Target, an NlpC/P60 domain-containing protein from Candidatus Wolfebacteria (possibly a single domain of it): MNRAEQTAKLIATAEKYVGFPYAYGAYRDAKLGEDPKGFDCSFFTHYVFNQAIEKSLPLSSLEQAAEAFTGQREVKQLSEAQTGDLLFFRGDRGHYNDNLFNGREILIGHVGIYIKETNEIIHAQSAKGVIREKLEDVQKRVPKAYQITFIGNYF

Starting binder, a 65-residue minibinder: NYGMKYTKKELFELLPKDKKFIEKMFKDLGKEDSVTVDEFIDYAKKHSKDPQKLFNKFAEASGDQ

Folding the sequences together gives this model.
């Protein structure tokens, strides 16, 4: 399956869960053969990548970013990002681990799936659940928390 | 970020209406300093009347979504 086919399947799979509720820690309730009843931010990206293209991402947003960083799959800026890349956001407090990013302080509290064609993100958002929205709209709503701090390619 | 650790004081600040629950959690787990988010989730699933509401309050307060 080439990149174009993988990204199409990824977005179609992600869209299936739009409208599902937000549920922090939902990965702990996962049952084989069943879709989750809800998602938090990184469980959403984990589950969608697994279902769509059989790619196993780490369960936490910090570890998802670290995997791309270690694998030299960082996308340097938004203008270079493609559909299916993950956008990582600072969050209100941000979390980091100096050992994961070779001394770079990369603060992460949230993650979502980027759609380049429309400048949108699909993500499990704490107030709204799984939603597809303009990146501009999410950044205007909580500008400090939605500062992009890392971008990763997982294809 | 499920492996992140929070002290009792930090959890009191994040969840000021749940201090009795948090105090009992640290005592029941035998923890003096901190718990991981995974430990908090596991404990709350056994001991909270509405664990998911508590988790979502934590996520909103901590900014760890």
């Amino acid at each position: 399956m080439n990149r174009a086919e993988q990204t199409a399947k990824l977005i179609a799979t992600a869209e299936k869960y739009v409208g599902f509720p937000y549920a922090y820690g939902a990965y702990r309730d996962a049952k084989l053969g069943e879709d989750p009843k809800g998602f938090d931010c990184s469980f959403f990206t984990h589950y969608v990548f697994n279902q769509a293209i059989e790619k196993s991402l780490p369960l936490s947003s910090l570890e998802q970013a670290a995997e791309a960083f270690t694998g030299q799959r960082e996308v340097k800026q938004l203008s270079e990002a493609q559909t299916g890349d993950l956008l990582f956001f600072r969050g209100d407090r941000g979390h980091y681990n100096d050992n994961l990013f070779n001394g770079r302080e990369i603060l992460i509290g949230h993650v979502g799936i980027y759609i380049k064609e429309t400048n949108e993100i699909i993500h499990a958002q704490s107030a709204k659940g799984v939603i597809r929205e303009k990146l501009e709209d999410v950044q205007k709503r909580v500008p400090k928390a939605y500062q992009i701090t890392f971008i990763g390619n997982y294809f | 970020n499920y492996g992140m650790k929070y002290t009792k004081k930090e959890l009191f600040e994040l969840l000021p209406k749940d201090k009795k629950f948090i105090e009992k959690m640290f005592k029941d787990l035998g923890k003096e300093d901190s718990v991981t988010v995974d430990e908090f989730i596991d404990y709350a699933k056994k001991h909270s009347k509405d664990p998911q509401k508590l988790f979502n309050k934590f996520a909103e307060a901590s900014g760890d979504q």

The site combines an aromatic stretch of the target (Y22, Y24 and Y27), the charged pair R28 and D29, and polar groups around C41, S61, H95, G109 and H110. The binder approaches it with helices 3 and 4 and both ends of its chain. All structures and effects on binding described here come from computation, not experiment. Each variant is built on and compared with the best design so far, called the incumbent.

The first variant carries S62V, in binder helix 4, where the serine only grazes target R93 and H95. The edit is predicted to impair binding. No reliable pose emerges, so the valine's contacts are unknown. A β-branched residue may sit poorly at this point in the helix.

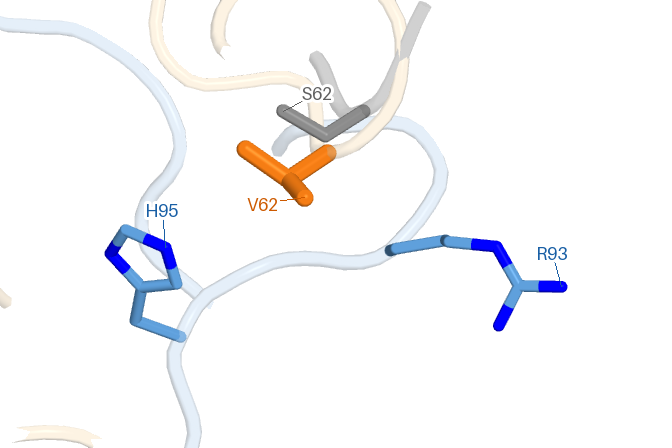
S62V beside target R93 and H95, with the old side chain in gray, the new one in orange and target residues in blue. Each close-up shows one of several predicted models, with close polar atoms joined by dashes; some don't hold up in repeat predictions, and the text doesn't count them.

N56S shortens a helix 4 asparagine that rests against target Y22 and hydrogen-bonds to the backbone of Y24. Predicted affinity is lower. Again the complex cannot be modelled with confidence, though a plausible explanation is that serine is too short to make both interactions.

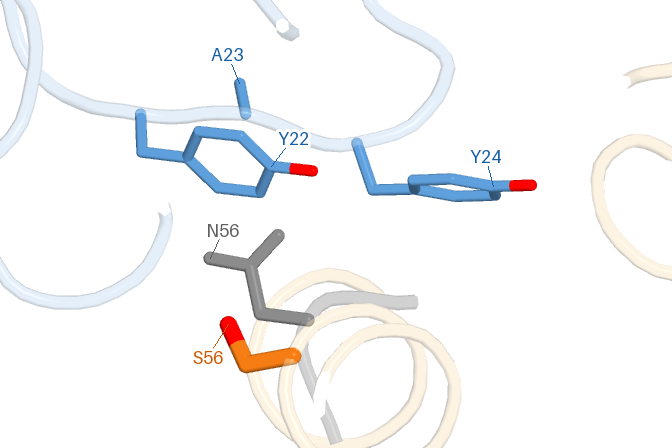
N56S with target Y22, A23 and Y24.

S48Y places an aromatic ring in a binder loop, replacing a serine that has no persistent contact with the target. The edit is predicted to be beneficial, and Y48 joins the incumbent. The tyrosine makes no lasting contact either, so the interface does not explain the gain.

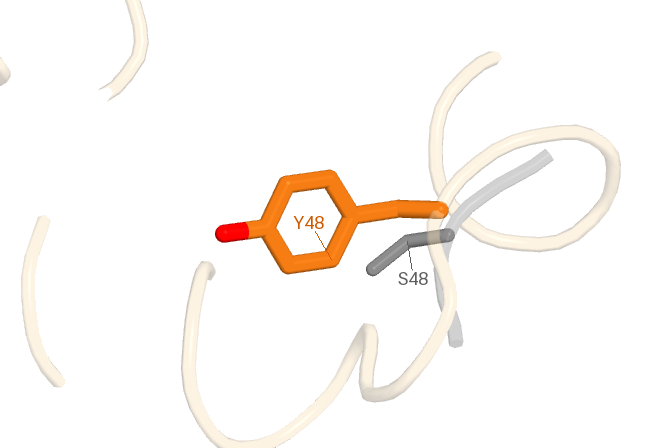
S48Y, with no target residue near enough to be shown.

In helix 4, F55L exchanges a phenylalanine lying against target Y24 for a smaller, aliphatic residue. Predicted affinity is higher, and L55 is carried forward. Leucine keeps the contact with Y24. Elsewhere, binder N1 gains a hydrogen bond to target H95, and binder D42 now packs against target R28. The smaller side chain may let the binder settle more closely while still covering the tyrosine ring.

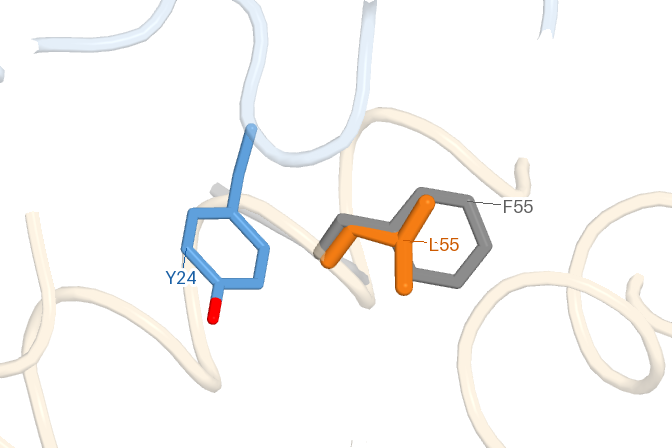
F55L with target Y24.

V37I and Q65E are made together. V37, in helix 3, touches target Y24. The C-terminal Q65 leans on target S126 and uses its main chain to hydrogen-bond with Y22 and the backbones of C41 and G109. The pair is predicted to be deleterious. I37 still touches Y24, while E65 keeps the main-chain bonds, packs against target C41 and H110, and hydrogen-bonds to H110, S126 and Y146. Binder D42 loses its packing on target R28. Burying extra charge may cost more than the new bonds repay, or isoleucine may crowd its neighbors; this variant cannot separate the two.

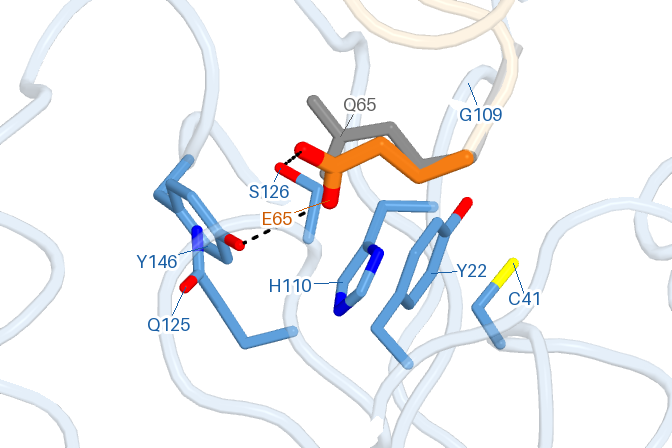
Q65E with target Y22, C41, G109, H110, Q125, S126 and Y146.

D64Y alters the binder's C-terminal loop, where the aspartate hydrogen-bonds to target Y24 and lies against both Y24 and H95. This variant has lower predicted affinity. The tyrosine still touches Y24 but loses the hydrogen bond and the H95 contact. Binder N1 also gives up its bonds to target S61, H95 and the I108 backbone. New contacts, including those from binder Y6 and E10 to target R93, apparently do not compensate. The ring may be too bulky for a region that both ends of the binder share.

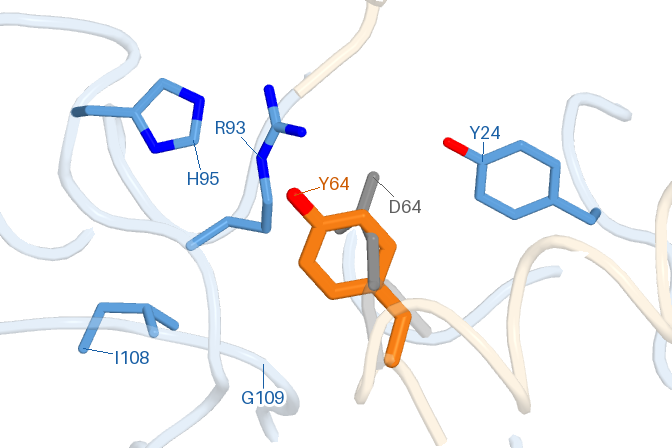
D64Y with target Y24, R93, H95, I108 and G109.

The next variant combines Y2N with I41V. Near the binder's N-terminus, Y2 nestles against target Y24, Y27, L59 and S60 and hydrogen-bonds to D40. In helix 3, I41 covers target Y24, G25, Y27 and R28. Predicted affinity is far lower. N2 touches only target L62, V41 retains just Y24 and R28, and binder N1 loses its bonds to target S61, H95 and the L62 backbone. Both edits strip nonpolar surface from the same aromatic patch, which probably accounts for the large effect, although their separate shares are unknown.

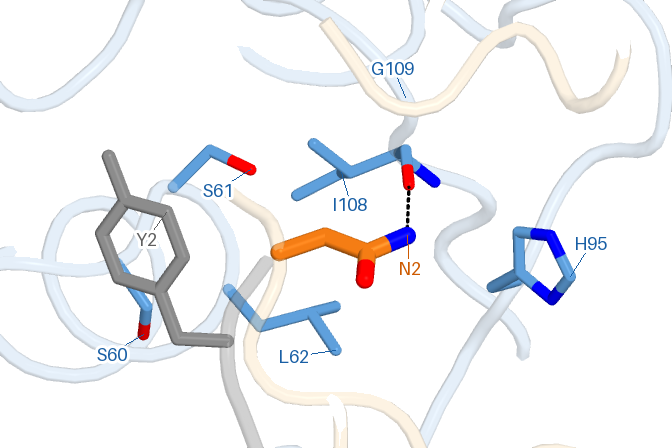
Y2N, with the old binder superimposed on the new pose, among target S60, S61, L62, H95, I108 and G109.

L14K introduces a positive charge in helix 1, at a leucine that just brushes target R93. The edit is predicted to impair binding. Lysine finds no stable partner. Binder Y6 trades a hydrogen bond to target H95 for contact with R93, and binder D42 no longer packs against target R28. Repulsion from R93 could contribute, as could the loss of leucine's packing within the binder.

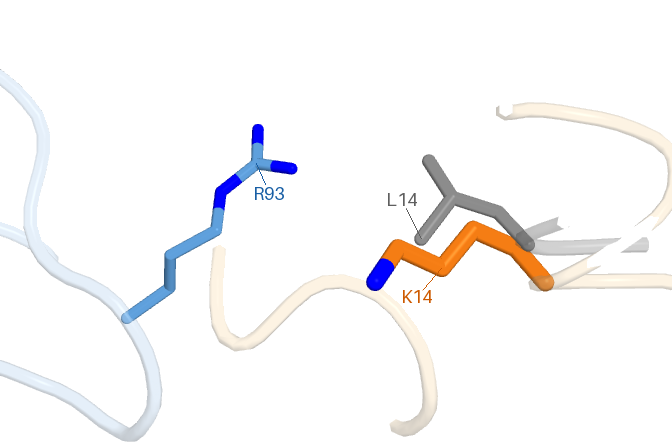
L14K with target R93.

D38E adds a methylene group to a helix 3 aspartate that hydrogen-bonds to target Y27 and forms a salt bridge with R28. Although the charge is unchanged, predicted affinity is lower. Glutamate merely rests against R28, with neither polar interaction. Other contacts also lapse, including that of binder Y2 with target Y24. The longer side chain probably carries the carboxylate past the spot where it can meet both partners.

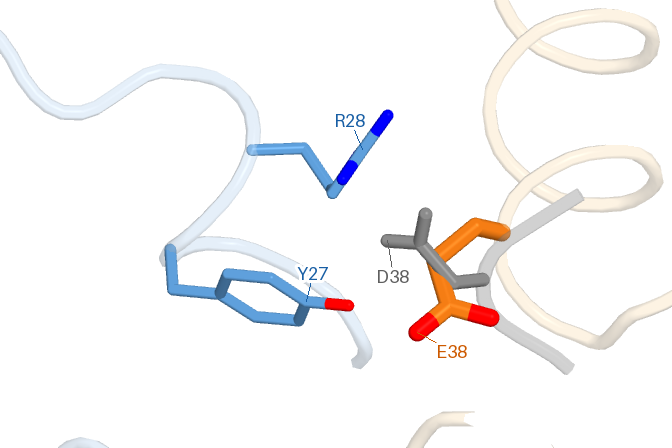
D38E with target Y27 and R28.

D64E applies the same lengthening to the aspartate that hydrogen-bonds to target Y24 and adjoins H95. It is predicted to be deleterious. Glutamate stays in contact with both residues, but the hydrogen bond is gone, and binder N1 and Y6 lose their bonds to target H95. Tyrosine also fails to bond with Y24 from here, which suggests that the position depends on the short reach of aspartate.

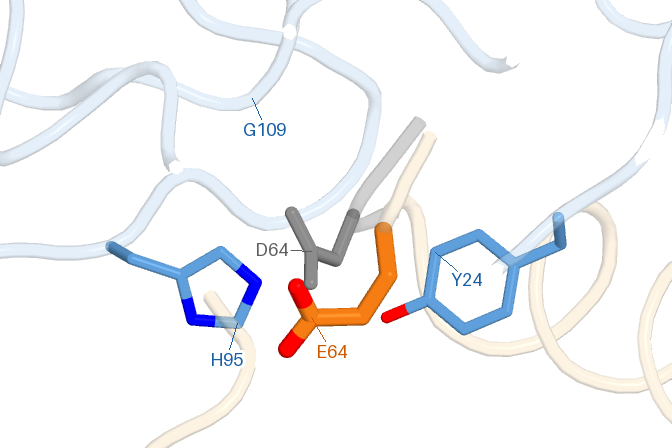
D64E with target Y24, H95 and G109.

L14N is paired with F58Y. L14 lies at the fringe of the site by target R93, and F58, in helix 4, sits against target Y24. Together the edits are predicted to impair binding. N14 gains a hydrogen bond to R93, but Y58 has no consistent target contact. Binder Y6 switches its hydrogen bond from target H95 to Y24, and binder N1 loses its bonds to target H95 and the I108 backbone. The added hydroxyl may displace the ring at position 58, or the binder may need its leucine, as L14K also suggests.

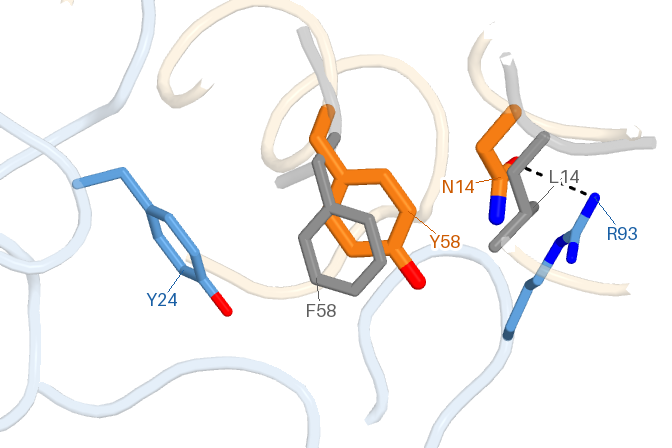
L14N and F58Y with target Y24 and R93.

D64F and Q65N change both residues at the end of the binder's tail. D64 engages target Y24 and H95, while Q65 touches S126 and makes main-chain bonds to Y22, C41 and G109. Predicted affinity is lower for this pair. The tail adopts a different position, with F64 against target F89, H110 and V142, and N65 bonding through its main chain to Q125 and S126. Binder N1 loses its bonds to target S61, H95 and the L62 backbone. The new hydrophobic contacts seem a poor exchange for the original polar network, though neither edit can be singled out.

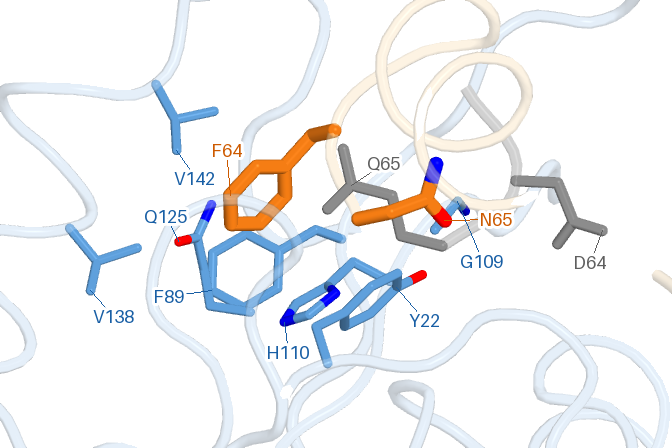
Q65N and D64F with target Y22, F89, G109, H110, Q125, V138 and V142.

D18H accompanies Q65S. D18 occupies a binder loop with no regular target contact, whereas Q65 rests on target S126 with its main chain held by Y22, C41 and G109. The combination is predicted to improve binding, and both edits enter the incumbent. H18 likewise makes no lasting contact. S65 gives up the S126 contact, preserves the main-chain bonds and adds hydrogen bonds to target H110 and the G109 backbone. A small, neutral hydroxyl may suit this polar pocket, but an indirect contribution from H18 cannot be excluded.

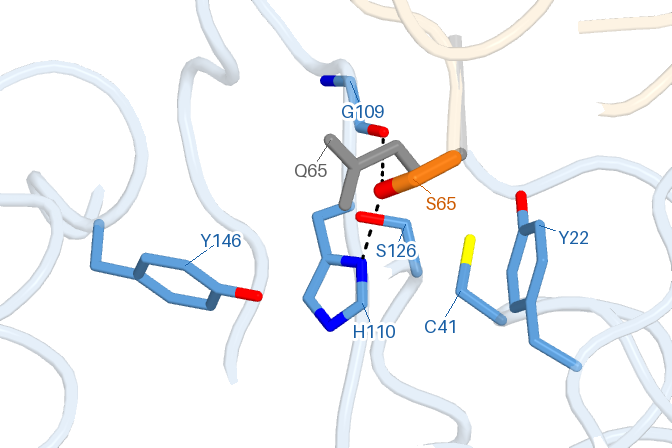
Q65S with target Y22, C41, G109, H110, S126 and Y146.

N56M puts a flexible, nonpolar side chain in place of the helix 4 asparagine that contacts target Y22 and the Y24 backbone. The edit is predicted to be deleterious. Methionine keeps the Y22 contact but not the hydrogen bond, probably leaving a backbone group of the target without a partner.

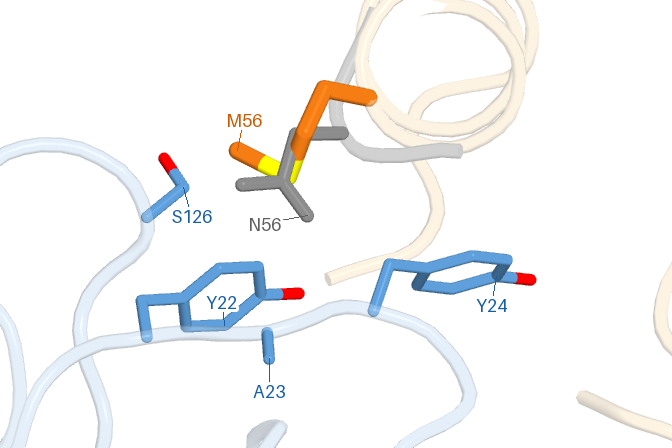
N56M with target Y22, A23, Y24 and S126.

N1T changes the binder's first residue, which hydrogen-bonds to target S61, H95 and the backbones of L62 and I108, and also lies against L62 and H95. Predicted affinity is lower. Threonine retains only the packing on L62, and binder Y6 loses its bond to target H95. A lone hydroxyl seems unable to replace an amide, which offers separate donor and acceptor groups and reaches farther.

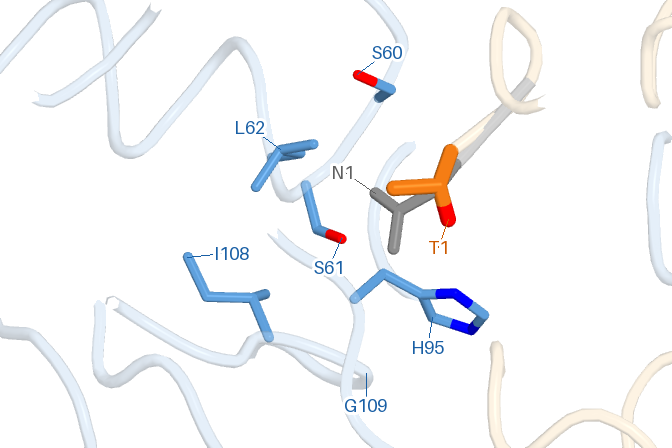
N1T with target S60, S61, L62, H95, I108 and G109.

N56L substitutes a hydrocarbon side chain of similar shape for the asparagine that touches target Y22 and bonds to the Y24 backbone. The edit is predicted to impair binding severely. Leucine touches Y22 but cannot form the hydrogen bond, and binder N1 loses its packing on target L62. Taken with serine and methionine, this points to a need for a polar group at the right distance. Leucine may fare worse than methionine because its branched side chain is less able to bend away.

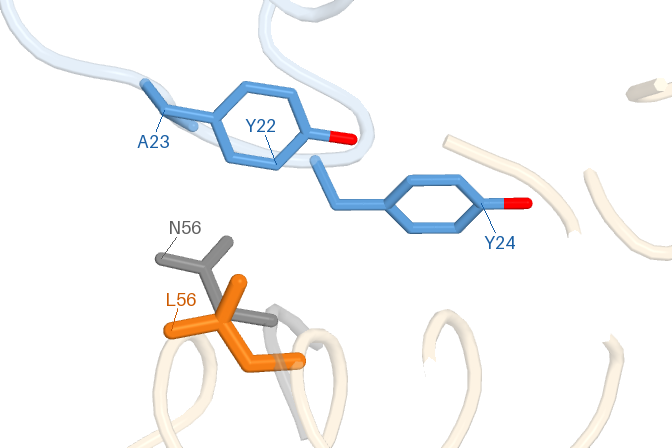
N56L with target Y22, A23 and Y24.

The best design overall carries D18H, S48Y, F55L and Q65S, and its predicted affinity is far higher than that of the starting binder: NYGMKYTKKELFELLPKHKKFIEKMFKDLGKEDSVTVDEFIDYAKKHYKDPQKLLNKFAEASGDS

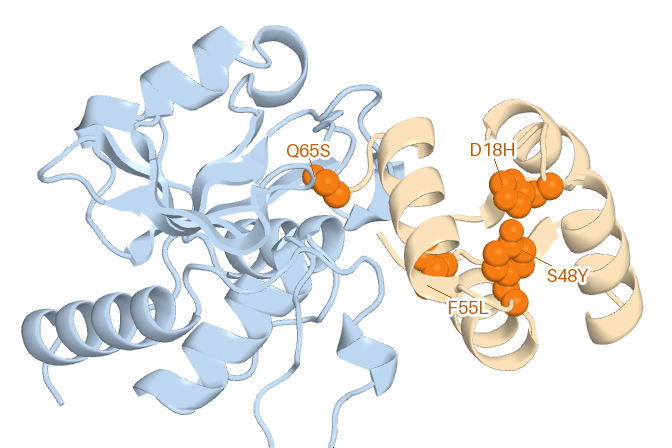
The whole final complex, with the target in pale blue, the binder in pale orange and side chains that differ from the start as orange spheres.

The predictions favor a binder that surrounds target Y24 with closely fitted nonpolar side chains: Y2, V37, I41, L55, F58 and A59. Leucine is preferred to phenylalanine at position 55, while shrinking positions 2 and 41 together is very costly. Around this core, the modelled interface relies on polar groups of precise length. Binder N56 meets the target Y24 backbone, D64 meets the Y24 side chain, and D38 joins Y27 and R28, with binder D42 and K45 pairing with target R28 and D29.

Both ends of the binder take part. The predictions favor asparagine at position 1, facing target S61 and H95, and a C-terminal residue whose main chain stays bonded to target Y22, C41 and G109. Serine fills that role in the best design, alongside H18 and Y48, whose effects the contacts leave unexplained. The models argue against nonpolar residues at position 56, glutamate at 38 or 64, aromatic rings at 64, valine at 62 and lysine at 14. New contacts are generally not predicted to pay when they displace the well-placed hydrogen bonds already there.